# Reshaping a minibinder against a bacterial phosphotransferase

The target is a phosphotransferase from Pseudomonadota, or possibly one domain of it: MNTQTIPFSGLTPDTILAAVDSVGLLSDGRLLALNSYENRVYQVGIENAAPIIVKFYRPERWSDAAILEEHAFLAELADSELPITPALSFDGHTLFYCAGFRFALFPKQKWTRTRNSRLRNL

The starting design is a 70-residue minibinder: MSRLRPGDVVVARNPRGVRVVVAVFETPEAIHYKVATESGDFFMDPEVTREEFENALRWLREQGYIPPEQ

Computed backbone of the complex, before any changes:
Amino acid sequence: MNTQTIPFSGLTPDTILAAVDSVGLLSDGRLLALNSYENRVYQVGIENAAPIIVKFYRPERWSDAAILEEHAFLAELADSELPITPALSFDGHTLFYCAGFRFALFPKQKWTRTRNSRLRNL
Amino acid sequence: MSRLRPGDVVVARNPRGVRVVVAVFETPEAIHYKVATESGDFFMDPEVTREEFENALRWLREQGYIPPEQ
Repeated sequence: MNTQTIPFSGLTPDTILAAVDSVGLLSDGRLLALNSYENRVYQVGIENAAPIIVKFYRPERWSDAAILEEHAFLAELADSELPITPALSFDGHTLFYCAGFRFALFPKQKWTRTRNSRLRNL
Repeated sequence: MSRLRPGDVVVARNPRGVRVVVAVFETPEAIHYKVATESGDFFMDPEVTREEFENALRWLREQGYIPPEQ
């Protein structure tokens, strides 16, 4: 009898792509698992656009309210052009559910020397 | 005047008590800045310059999100 990690059982590649599609994006089937401690984080290819990052939150670990407070703080920091990756918003929401998994989406940003001039002007 | 080094960690906290952790580390190729929240993992951000990091710290201090510079 094998022992499975129940929190993310069923988080298959198809489910991950379906979650991304469920917010209105068109995933292209490219999927790369990224390092994560308690959660599951993936880079997902998007048709005719840059890839995005999807983070699936460990079930029952944090309340929805706690997650949303973090999204709001990250958004404030990003609006001030700090080198922070904020959660993406779709129809006014940043936290989503698909197939029983909670997730949020983040841009895949690159920080270069040319972007730092805007932080100086604030 | 305090100086930041590889291995330093800065914790920003807003009035609602939400925390964002920024860690600085160095590899042979670059200086990296990682950001994490209470809900989990460091995001693997691209490299930033020390100037960009120090500008961010100045802004955070101005907002009261981190302690004043000593």

The site on the target includes a helix carrying E69, E70, F73 and L77, a hydrophobic loop running from L82 to I84, and a polar patch around N39 and K55. The binder meets it with strands, loops and a helix. Every structure and outcome here is a computed prediction, and none has been measured.

## R to E at position 13, F to Y at 42, M to S at 44

Together, these replacements raise predicted affinity. E13 only grazes the target's F73, as arginine did, and position 42 still has no lasting contact. S44 begins to brush the target's T85 and W111, while the binder's G40 gains a backbone hydrogen bond to the target's K55. No single replacement can take the credit, and all three enter the working design.

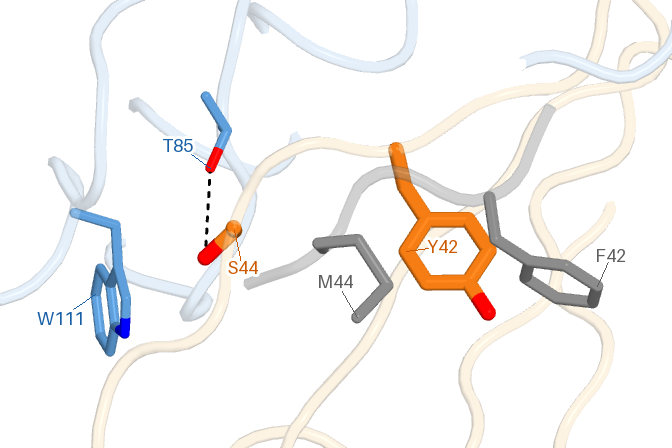
F to Y at position 42 and M to S at 44, with old side chains in gray, new ones in orange and the target's T85 and W111 in blue. The close-ups each come from a single predicted structure, whose polar contacts are dashed; the text goes by what most predictions agree on, which may be fewer bonds.

## S to P at position 39, D to Q at 41, Y to L at 65

Predicted affinity is far lower, and the mutant has no reliable placement. In the working design, S39 hydrogen bonds to the target's N39, K55 and E70, D41 to its S36 and N39, and Y65 to its E76. Proline lacks both serine's hydroxyl and its backbone NH, though any of the three replacements could be responsible.

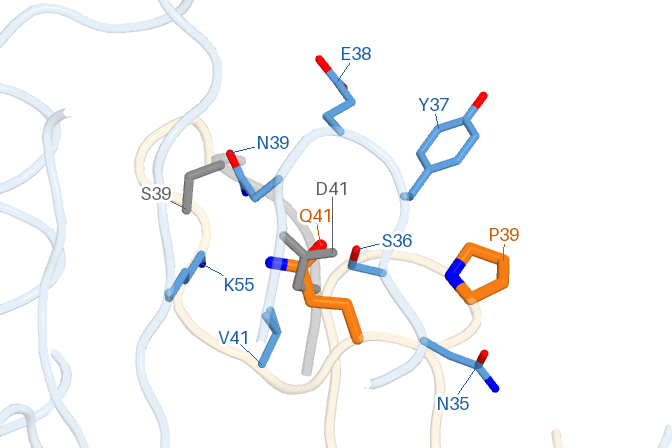
S to P at position 39 and D to Q at 41, with target residues including S36, N39 and K55.

## Y to D at position 33, E to S at 38, Y to V at 65

This mutant has lower predicted affinity. The binder shifts: D33 gives up tyrosine's packing against the target's P83, and S38 loses a backbone hydrogen bond to the target's E70. Valine seems too short to stand in for Y65, keeping none of its contacts with the target's F73, E76 and L77.

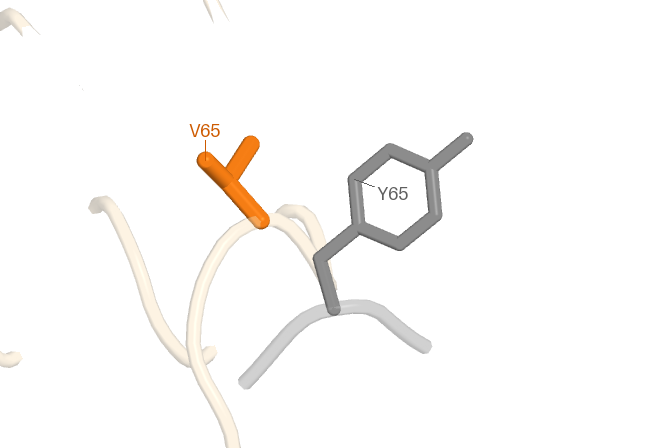
Y to V at position 65, with the earlier binder overlaid on the new pose.

## A to R at position 12, V to Q at 18, V to D at 35

Here predicted affinity drops steeply, and no dependable pose emerges. Previously, A12 and V18 lay by the target's F73, and V35 rested on its I84. Polar and charged groups probably pay too much to shed their water against these hydrophobic surfaces.

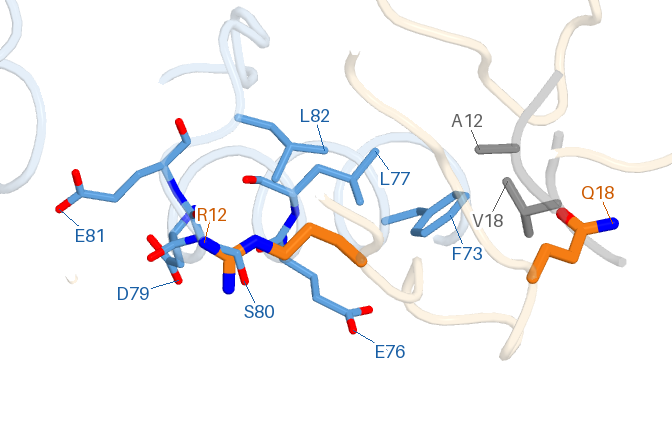
A to R at position 12 and V to Q at 18, overlaid on the earlier pose near the target's F73, E76 and L77.

## A to P at position 12, S to D at 39

The pair gives much lower predicted affinity and leaves the binding pose uncertain. Aspartate would put a negative charge where S39 hydrogen bonds to the target's acidic E70. Proline may also disrupt the binder's first strand, and the two effects cannot be separated.

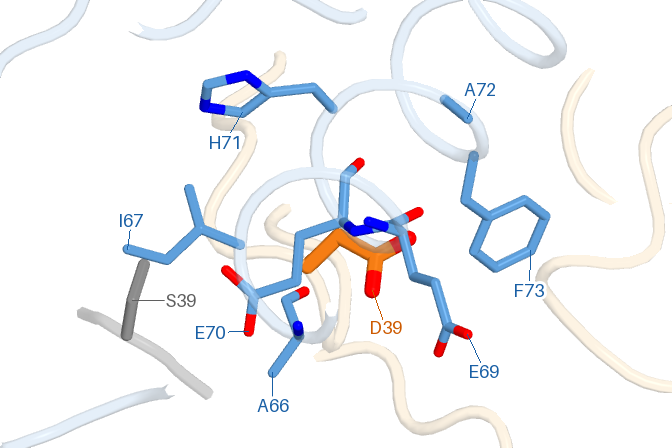
S to D at position 39, overlaid on the earlier pose with the target's E69, E70 and F73.

## Y to L at position 65

On its own, this replacement sends predicted affinity far lower, and the binder can no longer be placed with confidence. Y65 lies against the target's F73, E76 and L77 and hydrogen bonds to E76. Leucine has neither ring nor hydroxyl, which suggests that hydrophobicity alone is not enough here.

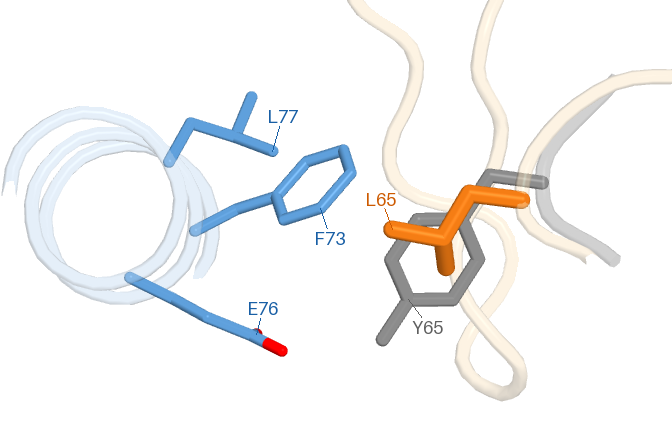
Y to L at position 65, beside the target's F73, E76 and L77.

## A to I at position 12, E to R at 13, D to F at 41

Predicted affinity comes out lower. I12 adds packing against the target's F73 and L77, and R13 stays peripheral. F41, however, loses aspartate's hydrogen bonds to the target's S36 and N39, and its binder neighbors G40 and F43 lose contacts too. The damage to this loop plausibly outweighs the added packing.

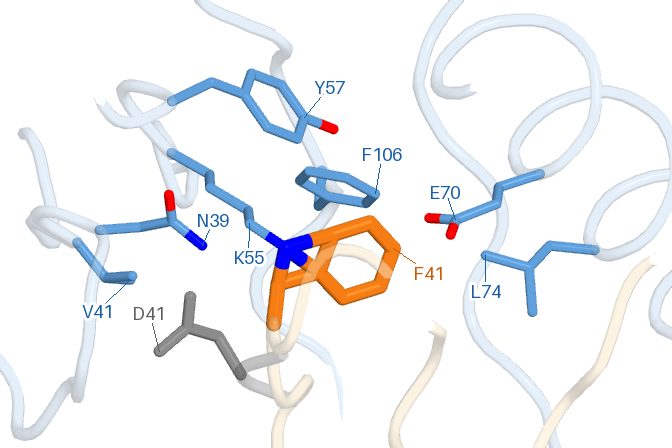
D to F at position 41, with target residues including N39, V41 and K55.

## W to N at position 59, Y to R at 65

The result is far lower predicted affinity, with no trustworthy pose. W59 covered the target's L77, S80 and L82, next to the patch under Y65. Trading both rings for polar side chains probably strips away much of that hydrophobic contact.

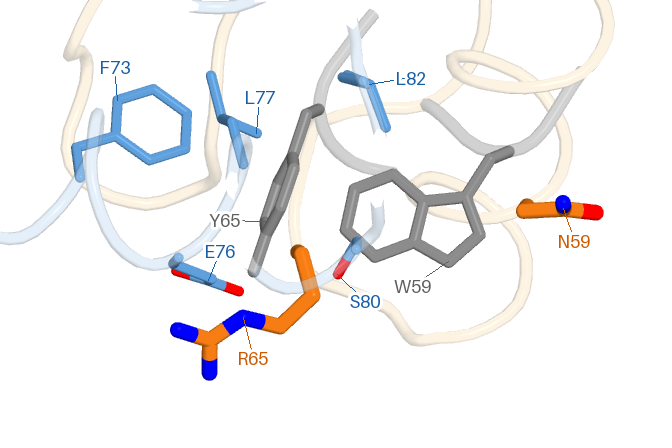
W to N at position 59 and Y to R at 65, overlaid on the earlier pose by the target's F73, L77 and L82.

## Y to R at position 33

Arginine lowers predicted affinity. It still touches the target's P83, but a flexible, charged chain may suit proline less well than a flat ring does. Farther away, the binder's D41 loses packing against the target's S36 and V41.

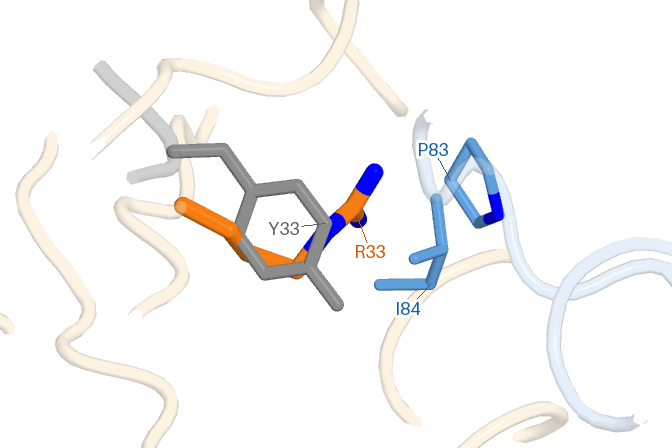
Y to R at position 33, next to the target's P83 and I84.

## V to I at position 22

Isoleucine raises predicted affinity. Neither side chain at this position in the second strand makes a lasting contact with the target, so the contacts do not explain the gain. The extra methyl group may improve the binder's own packing. I22 joins the working design.

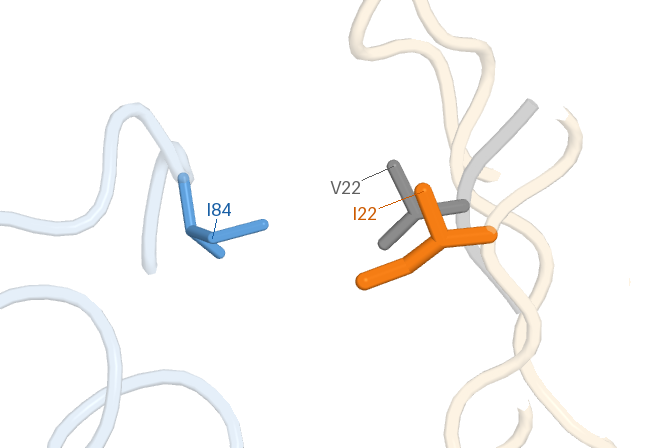
V to I at position 22, with the target's I84.

## P to A at position 46, W to F at 59

Predicted affinity is higher with this pair, and both are carried forward. A46 keeps proline's contacts with the target's P83 and W111, and F59 keeps tryptophan's with S80 and L82. Elsewhere, the binder's S44 gains a hydrogen bond to the backbone of the target's T85, while D41 loses one to the target's S36. Removing proline may let the fourth strand settle, but this mutant does not isolate that effect.

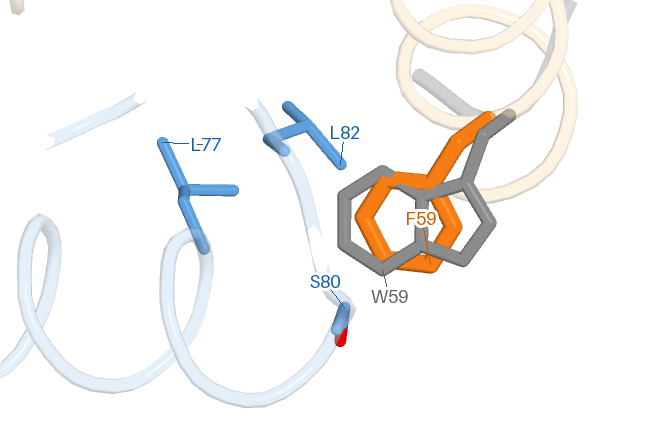
W to F at position 59, beside the target's L77, S80 and L82.

## E to Y at position 13, V to N at 20

Predicted affinity falls sharply, and the mutant finds no convincing pose. E13 only skimmed the target's F73, whereas V20 sat against it. Placing a polar amide on that ring is a likely cause, although Y13 may contribute.

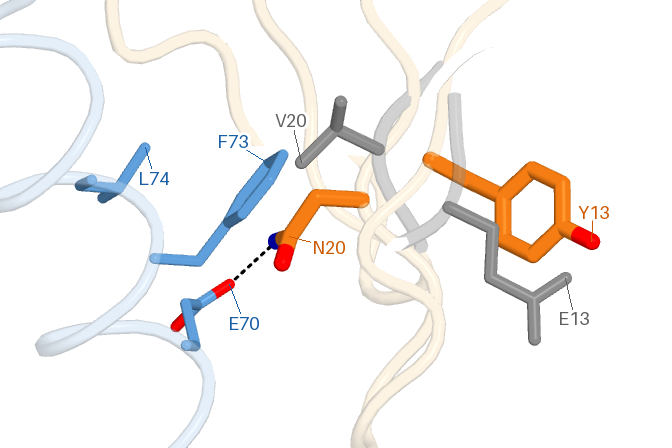
E to Y at position 13 and V to N at 20, with the target's E70, F73 and L74.

## E to I at position 13, R to Y at 16, F to M at 59

This combination has much lower predicted affinity. I13 and M59 touch the same target residues as their predecessors, but Y16 loses arginine's salt bridge to the target's E69 and finds no new partner. That missing charge pair is the most visible explanation.

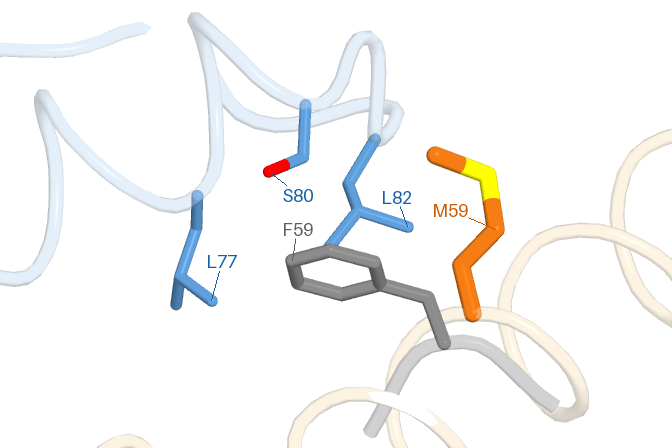
F to M at position 59, near the target's L77, S80 and L82.

## T to D at position 37, A to I at 56

Lower predicted affinity follows these replacements. I56 extends its packing from the target's L82 to P83, and D37 gains a hydrogen bond to the target's N39 and a salt bridge to its K55. But D37 also sits close to the negative E70, threonine's former hydrogen bond partner, and the binder's E38 and S39 lose hydrogen bonds. Repulsion and a disturbed loop may cost more than the new contacts return.

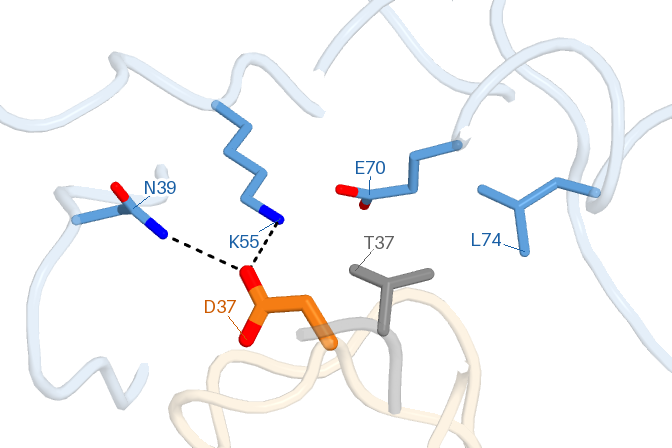
T to D at position 37, among the target's N39, K55, E70 and L74.

## N to I at position 14, E to S at 38, V to I at 48

Predicted affinity is far lower, with the pose unresolved. In the working design, N14 touches the target's F73, the E38 backbone bonds to its E70, and V48 meets its P83 and W111. These contacts do not reveal which replacement does the harm.

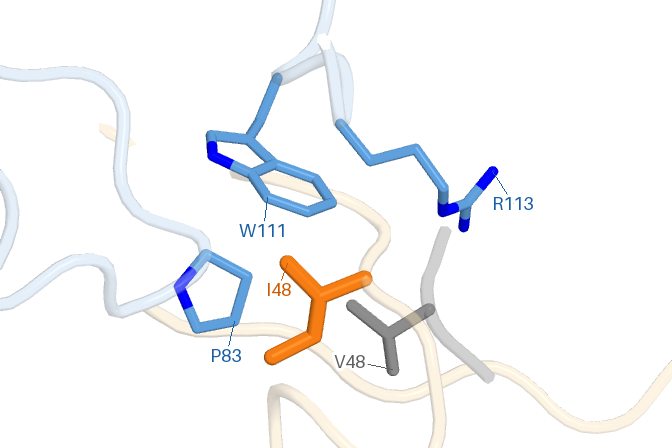
V to I at position 48, overlaid on the earlier pose by the target's P83, W111 and R113.

## E to R at position 13, Y to F at 42

Restoring these two starting residues makes predicted affinity much lower. Position 13 grazes the target's F73 either way. Y42, however, now rests against the target's F106, and phenylalanine loses that contact. The neighboring D41 trades contacts with the target's S36 and Y37 for a salt bridge to K55. The tyrosine hydroxyl may help position this loop, though the charge reversal at 13 could also matter.

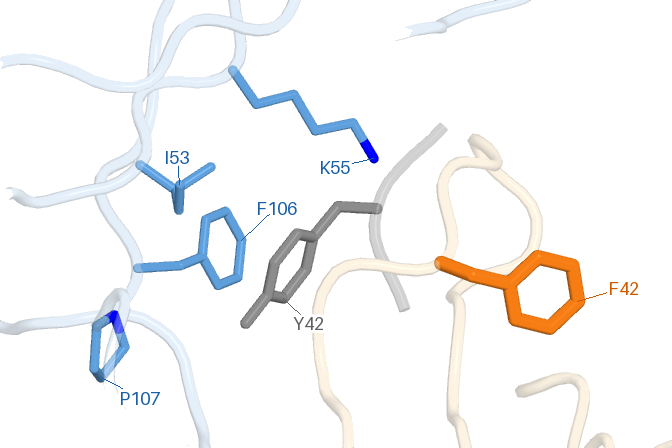
Y to F at position 42, with the target's I53, K55, F106 and P107.

## Y to F at position 33, N to R at 55

This mutant has higher predicted affinity and becomes the working design. F33 keeps the contact with the target's P83 and adds I84, consistent with a plain ring suiting that hydrophobic loop. Position 55, on the binder's helix, has no lasting target contact before or after, but an indirect contribution is possible.

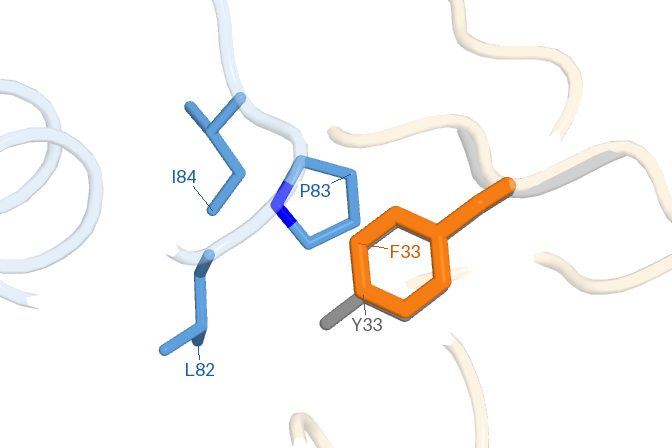
Y to F at position 33, beside the target's L82, P83 and I84.

## A to I at position 12, V to L at 18, A to F at 46

Predicted affinity is much lower with these larger side chains. I12 gains packing against the target's F73 and L77, and F46 spreads beyond the target's P83 and W111 to their neighbors. Yet L18 loses touch with the target's E70, R16 loses its salt bridge to E69, and F33 leaves I84. The added bulk seems to displace useful interactions.

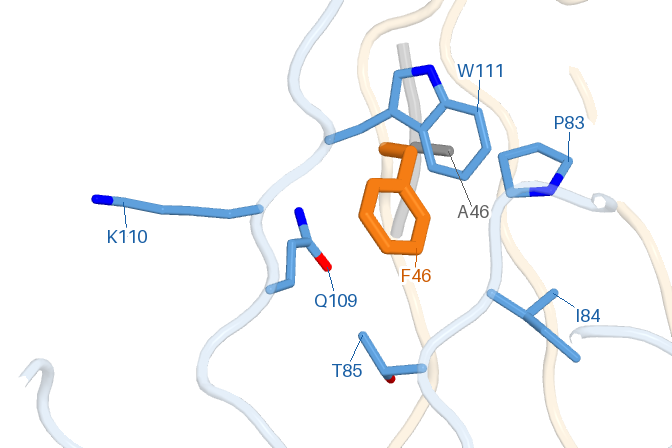
A to F at position 46, with target residues including P83, T85, K110 and W111.

## The resulting design

The best design overall has this sequence: MSRLRPGDVVVAENPRGVRVVIAVFETPEAIHFKVATESGDYFSDAEVTREEFERALRFLREQGYIPPEQ

Its predicted affinity is far higher than that of the start, and its interface is modelled with confidence. It carries E13, I22, F33, Y42, S44, A46, R55 and F59.

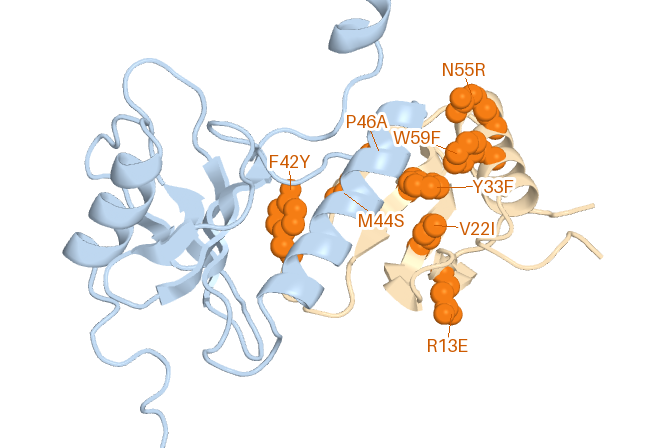
The whole complex, with the target in pale blue, the binder in pale orange and side chains that differ from the start as orange spheres.

## What this target wants from a binder

The predictions favor hydrophobic cover for the target's helix and adjoining loop. The binder's V18 and V20 sit on F73, its F33 and V35 on I84, and its A56, F59 and L60 on L82. Tyrosine at binder position 65 supplies both a ring and a hydrogen bond to the target's E76, and arginine at 16 pairs with the target's E69.

The polar patch favors precise hydrogen bonding. Small hydroxyl side chains at binder positions 37 and 39 serve the target's E70, aspartate at 41 meets its N39, and tyrosine at 42 reaches the backbone of its P107. Along the binder's fourth strand, small residues at 44 and 46 fit against the target's T85 and W111, while D45 and E47 pair with its K110.

The predictions argue against acidic side chains at 37 or 39, polar groups in place of the interface valines, and loss of the rings at 33 or 65, although much of that evidence comes from combined replacements. They also discourage bulk that adds contact at the expense of existing hydrogen bonds and salt bridges.